Editing a minibinder against YaeQ

The target is the YaeQ protein from Spongiibacter: MALTATVFKASLDISDLRRHHYQHYAFTIARHPSETDERMMLRLLAFALFAHQDLEFTRGISDTDEPDLWLKAPSGEIELWVELGNPSSKRLRRARSLASKIMVVSYGGRTAEQWWLENERELRGFKSLSLIEIAQTESQALAEMAQRNMRLQFTLDEDSIWVSDQNTSLEIQAQLRLGDWAI

The starting design is a 70-residue minibinder: DDDDDDDEGLSPEELRIKYRALLKALDQILALRPKMSKKRFRRQVRKVRRAGGNNASVKDYADSLLRAVQ

The predicted pose of the binder on its target:
Amino acid sequence: MALTATVFKASLDISDLRRHHYQHYAFTIARHPSETDERMMLRLLAFALFAHQDLEFTRGISDTDEPDLWLKAPSGEIELWVELGNPSSKRLRRARSLASKIMVVSYGGRTAEQWWLENERELRGFKSLSLIEIAQTESQALAEMAQRNMRLQFTLDEDSIWVSDQNTSLEIQAQLRLGDWAI
Amino acid sequence: DDDDDDDEGLSPEELRIKYRALLKALDQILALRPKMSKKRFRRQVRKVRRAGGNNASVKDYADSLLRAVQ
């Protein structure tokens, strides 16, 4: 029996003080059977960080040729390529050839730290790559907010990511390792 | 031009969305108060107040929060 995706509803209120972007977004997001709540919620966080009418969730984990999210110009050119996790340098070199900007949202604690140490030298040579790391305790706390019908408030500034629902308020102190996280 | 109109170029609906979002951000900052220092709380409230420009609701709420932690 094939496993099927689980559909979640998300209603996001965005106050992005970095870009002065203030918007409400409502959509569904599918959690792939091999995807954790942690990864799904980080896809929502990534959406909030770069929120735009044309920003799209892709097939992500189920399609090795696509990022997790992308923003395309009307011409079809990829302006922003968003990767979650710890992608290989080969994957990132391909993304560099296809997209104007790359954002990596790394997570996983010691696995993410080791990935960074192994790849830091090459990734510092990328001109268009930005990279933030989410601490494991914070990504796990975000995962605990997953519900079939989510109403989330995101407030973003240069130093802080704040995420709240009716029961929980969470601060995420992302570590900027490369580039800029306000695009 | 920009000095006299902090929200130049936004429609009335876009402004309504903006100010609603900023008021929610103040609610959020208040909910997080027990987890942050007084100095950090004041800094965050001031950032939202600045983003609200001349909007009376955002200004009044932010000012009340700042006075409450004096």
């Amino acid at each position: 029996m094939a496993l099927t995706a689980t559909v979640f509803k998300a209603s996001l209120d965005i106050s992005d003080l970095r870009r002065h972007h203030y918007q409400h977004y409502a959509f569904t997001i599918a959690r792939h059977p091999s995807e954790t709540d942690e990864r799904m919620m980080l896809r929502l966080l990534a959406f909030a960080l770069f929120a735009h009418q044309d920003l799209e969730f892709t097939r992500g984990i189920s399609d090795t040729d696509e990022p997790d999210l992308w923003l395309k110009a009307p011409s079809g050119e990829i302006e922003l390529w968003v990767e979650l996790g710890n992608p290989s340098s080969k994957r990132l070199r391909r993304a560099r050839s296809l997209a104007s900007k790359i954002m990596v949202v790394s997570y996983g604690g010691r696995t993410a730290e080791q990935w960074w140490l192994e790849n830091e030298r090459e990734l510092r040579g990328f001109k268009s790559l930005s990279l933030i790391e989410i601490a494991q305790t914070e990504s796990q706390a975000l995962a605990e907010m997953a519900q079939r019908n989510m109403r989330l408030q995101f407030t973003l500034d240069e130093d802080s990511i704040w995420v709240s629902d009716q029961n929980t308020s969470l601060e995420i102190q992302a570590q900027l390792r490369l580039g800029d996280w306000a695009i | 031009d920009d000095d006299d109109d902090d929200d130049e170029g936004l429609s009335p609906e876009e402004l309504r969305i903006k100010y609603r979002a900023l008021l929610k951000a103040l609610d959020q900052i208040l909910a997080l108060r027990p987890k942050m220092s007084k100095k950090r709380f004041r800094r965050q409230v001031r950032k939202v107040r600045r983003a609200g420009g001349n909007n009376a609701s955002v200004k009044d709420y932010a000012d009340s929060l700042l006075r409450a932690v004096q």

The site lies mostly on target strands, with aromatic Tyr22 and Trp162, polar Gln153, Thr155 and Ser164, and an acidic stretch from Asp157 to Asp159. The binder meets it with helices 1 and 2. All structures and outcomes here are computed predictions, with nothing measured in a lab. Each trial edits the best design so far, called the working design.

Trial 1 makes Ala25→Glu in helix 1, where alanine rests against target Thr155. This variant's predicted binding is far weaker than the working design's. The model cannot place it reliably, suggesting that a long, charged side chain does not fit here.

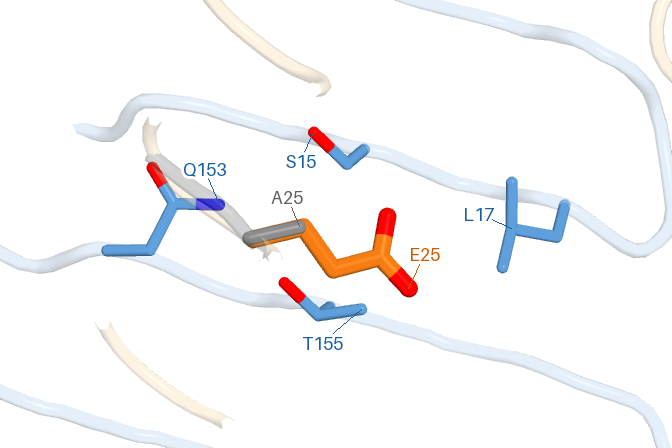
Ala25→Glu is overlaid on the earlier pose, with the old side chain gray, the new one orange, and target Ser15, Gln153 and Thr155 blue. These views use one predicted model apiece and draw its polar contacts as dashes; some don't hold up in repeat predictions, and the text doesn't count them.

Trial 2 makes Lys47→Tyr in helix 2, replacing salt bridges to target Asp157, Glu158 and Asp159. The edit produces a loss in predicted binding. Tyrosine only leans on Asp157, and binder Ile29 loses contact with target Trp162. A neutral ring probably suits this acidic stretch less than a flexible cation.

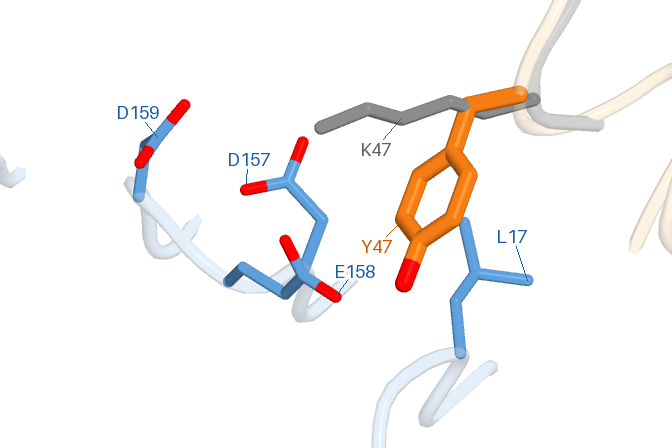
Lys47→Tyr is shown with target Asp157, Glu158 and Asp159.

Trial 3 makes Asp5→Val + Lys24→Met. The loop aspartate has no stable target contact, while the helix 1 lysine forms a salt bridge with target Asp13. The pair pushes predicted binding upward, and both are kept. Met24 lies against target Asp13 and Gln153, and binder Arg20 takes over the salt bridge. Val5 stays unengaged, so methionine's packing is a plausible cause, though neither edit is isolated.

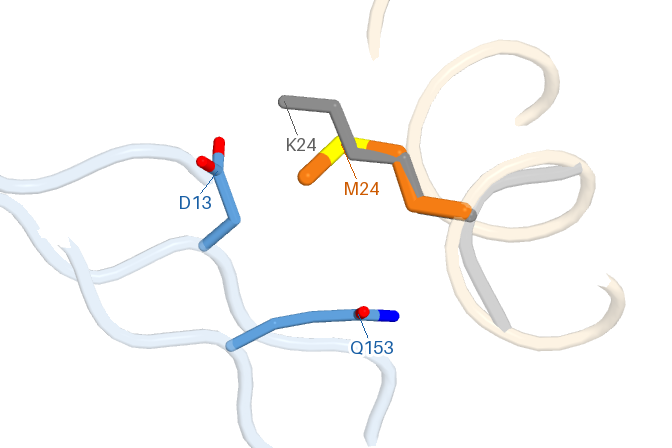
Lys24→Met is shown with target Asp13 and Gln153.

Trial 4 makes Arg20→Asn in helix 1, changing that new partner of target Asp13. Predicted binding is on par with the working design, which stays. Asparagine makes no lasting contact, so the salt bridge appears dispensable.

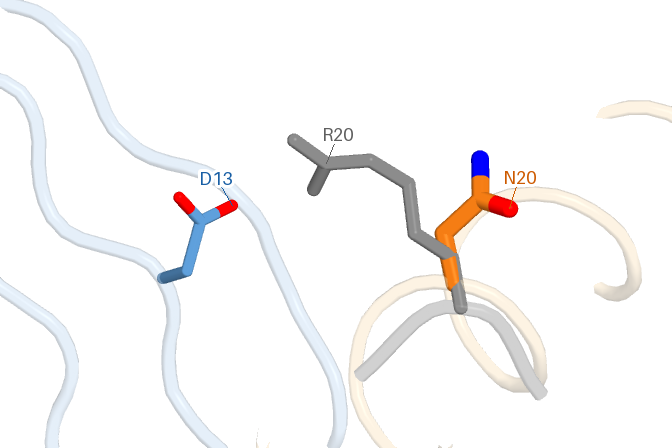
Arg20→Asn is shown with target Asp13.

Trial 5 makes Ala21→His in helix 1, where alanine touches target Tyr22 and has a backbone hydrogen bond to target Ser15. The edit produces a gain in predicted binding and is kept. Histidine retains those contacts, packs against target Asp13 and Gln23, and hydrogen-bonds to Asp13 and the Gln23 backbone. It probably fills space that alanine leaves empty, outweighing contacts lost by binder Ile17, Arg20 and Ala25.

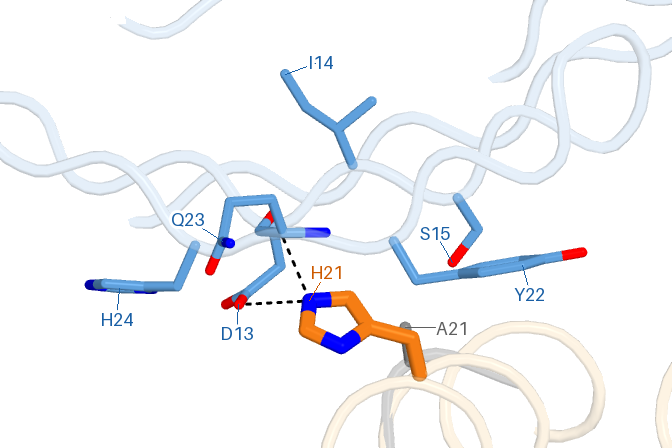
Ala21→His is shown with target Asp13, Ser15, Tyr22 and Gln23.

Trial 6 makes Gln28→Asp in helix 1. Glutamine hydrogen-bonds to target Gln153, Thr155 and Ser164, and to the target backbone at Gln153 and Trp162. The edit pushes predicted binding sharply downward. Aspartate still bonds to Gln153 and Ser164 but loses Thr155 and the backbone, probably because it is shorter and cannot donate hydrogen bonds.

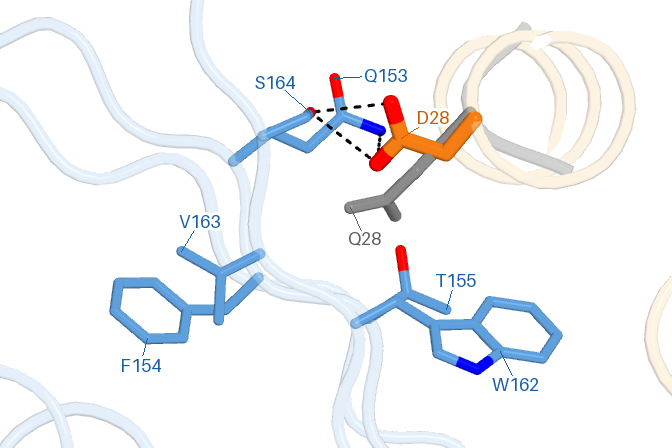
Gln28→Asp is shown with target Gln153, Thr155, Trp162 and Ser164.

Trial 7 makes His21→Ile + Ala68→Leu. Histidine sits against target Asp13, Tyr22 and Gln23, while the helix 3 alanine is off the interface. This variant's predicted binding roughly matches the working design's, and neither edit is kept. Leu68 stays unengaged, and Ile21 covers the same patch without histidine's hydrogen bonds, suggesting that filling the space matters most.

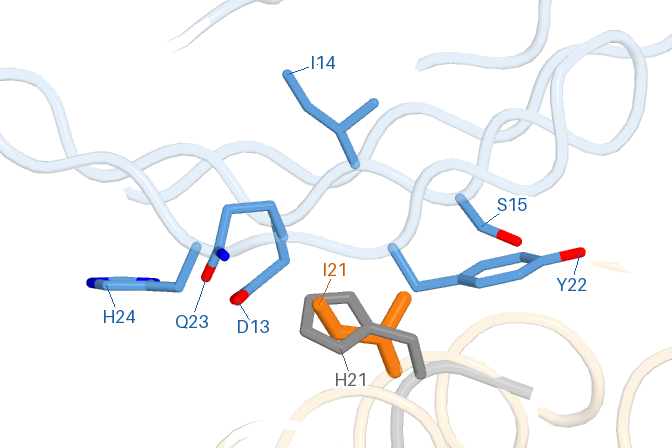
His21→Ile is shown with target Asp13, Ser15, Tyr22 and Gln23.

Trial 8 makes Arg40→Lys in helix 2, where arginine hydrogen-bonds to target Ser160 and pairs with target Glu171. The edit produces no net change in predicted binding and is set aside. Lysine keeps the salt bridge and trades Ser160 for contact with target Trp162, apparently an even exchange.

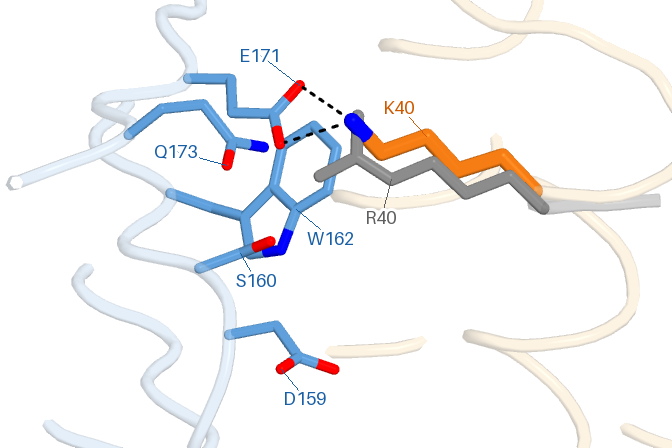
Arg40→Lys is shown with target Ser160, Trp162 and Glu171.

Trial 9 makes Ala25→Leu + Arg40→Lys. Alanine now just grazes target Ser15, Gln153 and Thr155, while arginine engages target Ser160 and Glu171. The pair drives predicted binding far down, and no dependable complex emerges. Since the lysine alone is tolerated, leucine is the likely cause, probably through crowding.

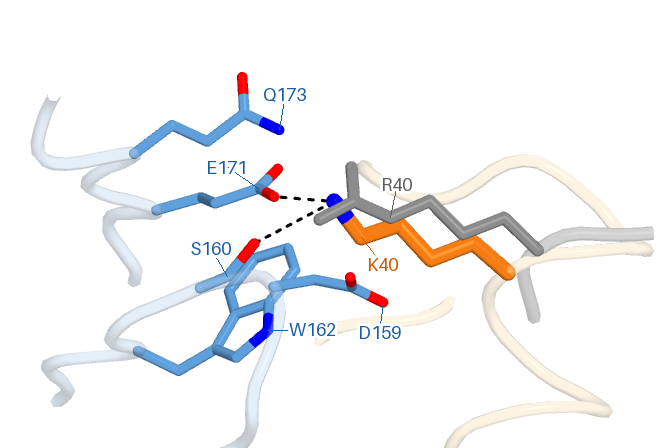
Arg40→Lys is shown with target Asp159, Ser160, Trp162 and Glu171.

Trial 10 makes Ala25→Gly + Arg40→Asn, starting from those same contacts. Predicted binding is much weaker than the working design's. Gly25 only brushes target Gln153 and Thr155, and Asn40 scarcely reaches target Trp162. Glycine may loosen the helix, but the edits' effects cannot be separated.

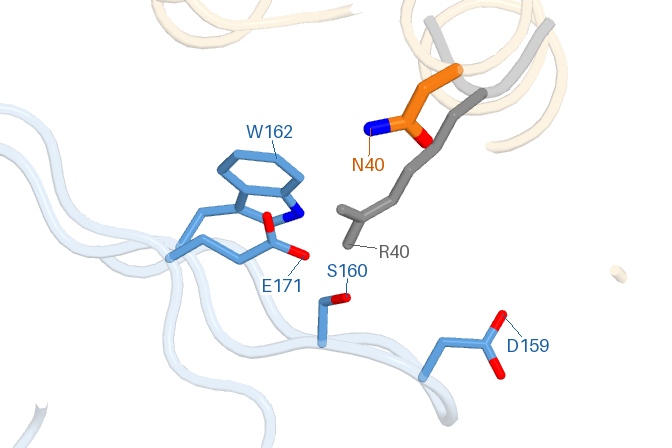
Arg40→Asn is shown with target Ser160, Trp162 and Glu171.

Trial 11 makes Gln44→Val in helix 2, against target Trp162. The edit brings a gain in predicted binding and is kept. Valine holds that contact, binder Val48 gains one with target Leu17, and binder Ile29 leaves Trp162. A compact, nonpolar side chain may seat the helix better beside the ring.

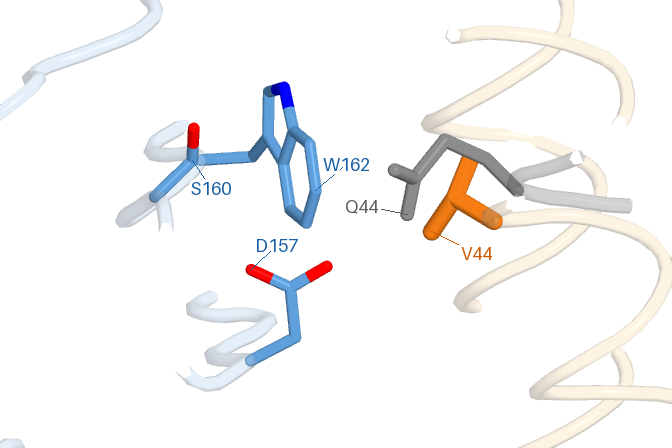
Gln44→Val is shown with target Asp157, Ser160 and Trp162.

Trial 12 makes Asp3→Glu in the opening loop, at a position without regular target contact. The edit moves predicted binding essentially nowhere and is dropped. Glutamate carries the same charge and likewise finds no partner.

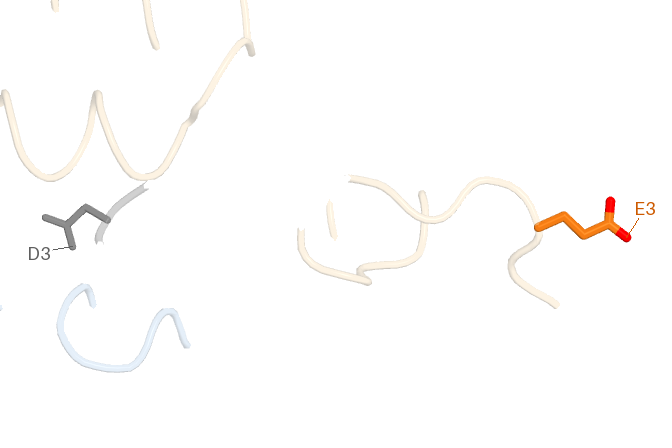
Asp3→Glu is shown with the old binder overlaid on the new pose and no target residue nearby.

Trial 13 makes Ser57→Glu in helix 3, away from the interface. Predicted binding is level with the working design, which stays. Glutamate does not engage the target either, which probably explains the result.

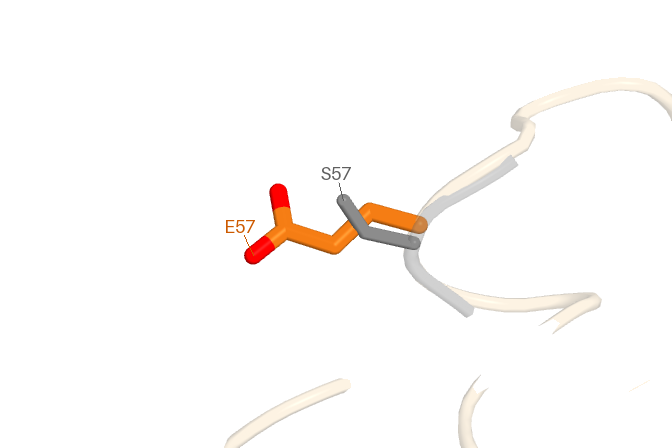
Ser57→Glu is shown with no target residue nearby.

Trial 14 makes Lys39→Ala + Asp60→Ala in helices 2 and 3, where neither residue has a persistent target contact. The pair produces no net change in predicted binding and is not kept. The alanines are equally unengaged, so these charges seem unnecessary.

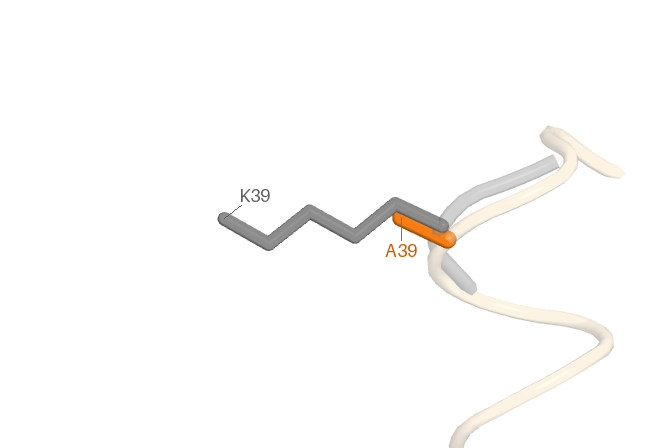
Lys39→Ala is shown with no target residue nearby.

Trial 15 makes Ala25→Glu + Lys47→Arg. Alanine again rests on target Thr155, while lysine touches target Leu17 and pairs with target Glu158. The edits push predicted binding steeply downward, leaving no trustworthy arrangement. Glu25 alone does the same in trial 1, so this says little about arginine.

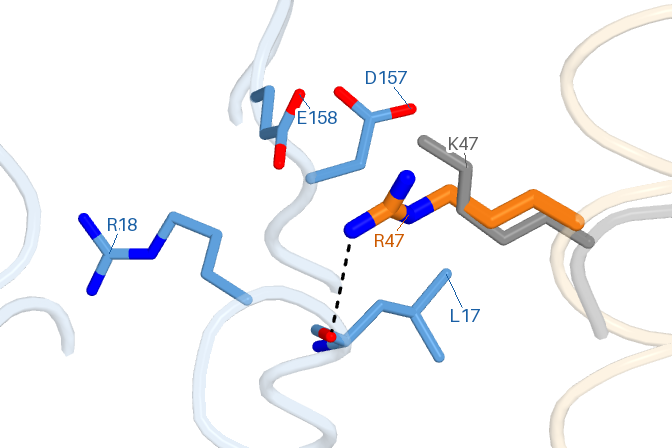
Lys47→Arg is shown with target Leu17, Asp157 and Glu158.

Trial 16 makes Arg40→Glu, reversing the charge that meets target Ser160 and Glu171. Predicted binding is comparable to the working design's, and arginine stays. Glutamate sits near the like-charged Glu171, so the contacts do not explain this tolerance, but the salt bridge appears inessential.

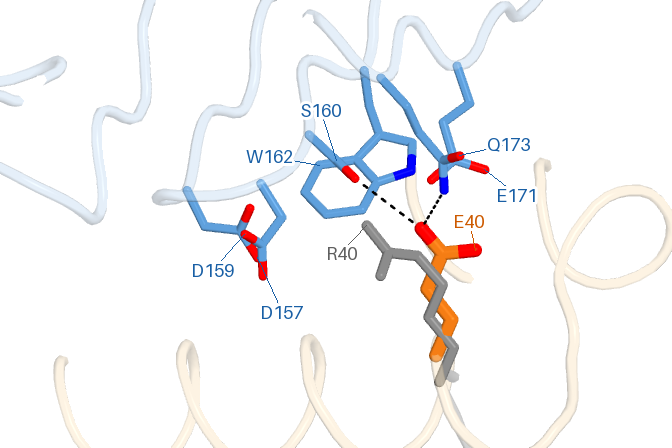
Arg40→Glu is shown with target Ser160, Trp162 and Glu171.

Trial 17 makes Val5→Ile + Ala25→Ser. Valine skims target His20, and alanine contacts target Thr155. The pair yields no net change in predicted binding and is set aside. Ile5 has no stable contact, while Ser25 hydrogen-bonds to target Ser15 and Thr155. Serine is probably small enough to fit, its bonds perhaps just repaying the cost of shedding water.

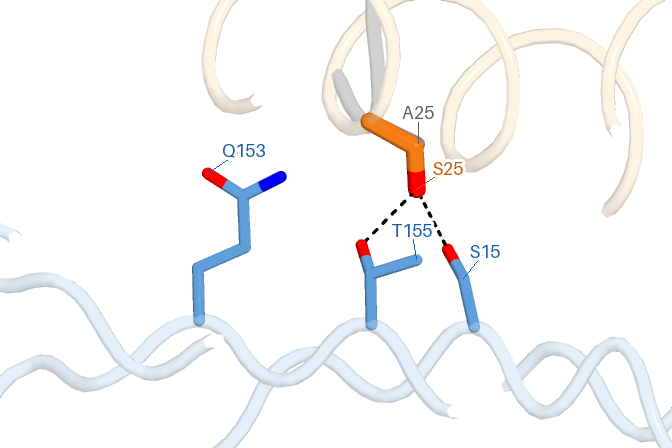
Ala25→Ser is shown with target Ser15, Gln153 and Thr155.

Trial 18 makes Lys18→Gln + Arg40→Phe. The helix 1 lysine lies against target Tyr22, and arginine engages target Ser160 and Glu171. The pair sends predicted binding far downward. With no reliable complex and neither edit tried alone, the cause remains unresolved.

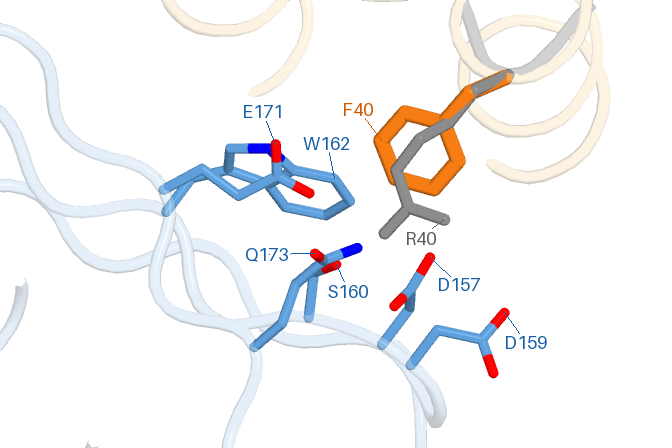
Arg40→Phe is overlaid on the earlier pose, with target Ser160, Trp162 and Glu171.

The best design carries Asp5→Val + Ala21→His + Lys24→Met + Gln44→Val and is predicted to bind far better than the start, with a confidently modelled interface: DDDDVDDEGLSPEELRIKYRHLLMALDQILALRPKMSKKRFRRVVRKVRRAGGNNASVKDYADSLLRAVQ

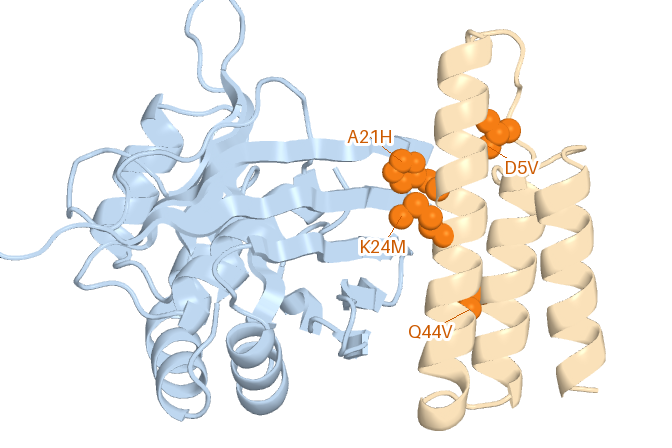
The final complex shows the target pale blue, the binder pale orange, and side chains changed from the start as orange spheres.

Against this target, the predictions favor a close fit along binder helix 1: glutamine at 28 to hydrogen-bond into the strands, small alanine or serine at 25, and a larger residue such as histidine or isoleucine at 21. Methionine at 24 probably helps. In helix 2, they favor valine at 44 against target Trp162 and lysine at 47 beside the acidic stretch. Binder position 40 accepts arginine, lysine or glutamate, and edits confined to positions off the interface change little.

The predictions disfavor glutamate or leucine at binder position 25, aspartate at 28 and tyrosine at 47. They also disfavor Ala25→Gly + Arg40→Asn and Lys18→Gln + Arg40→Phe, though the evidence covers only these pairs.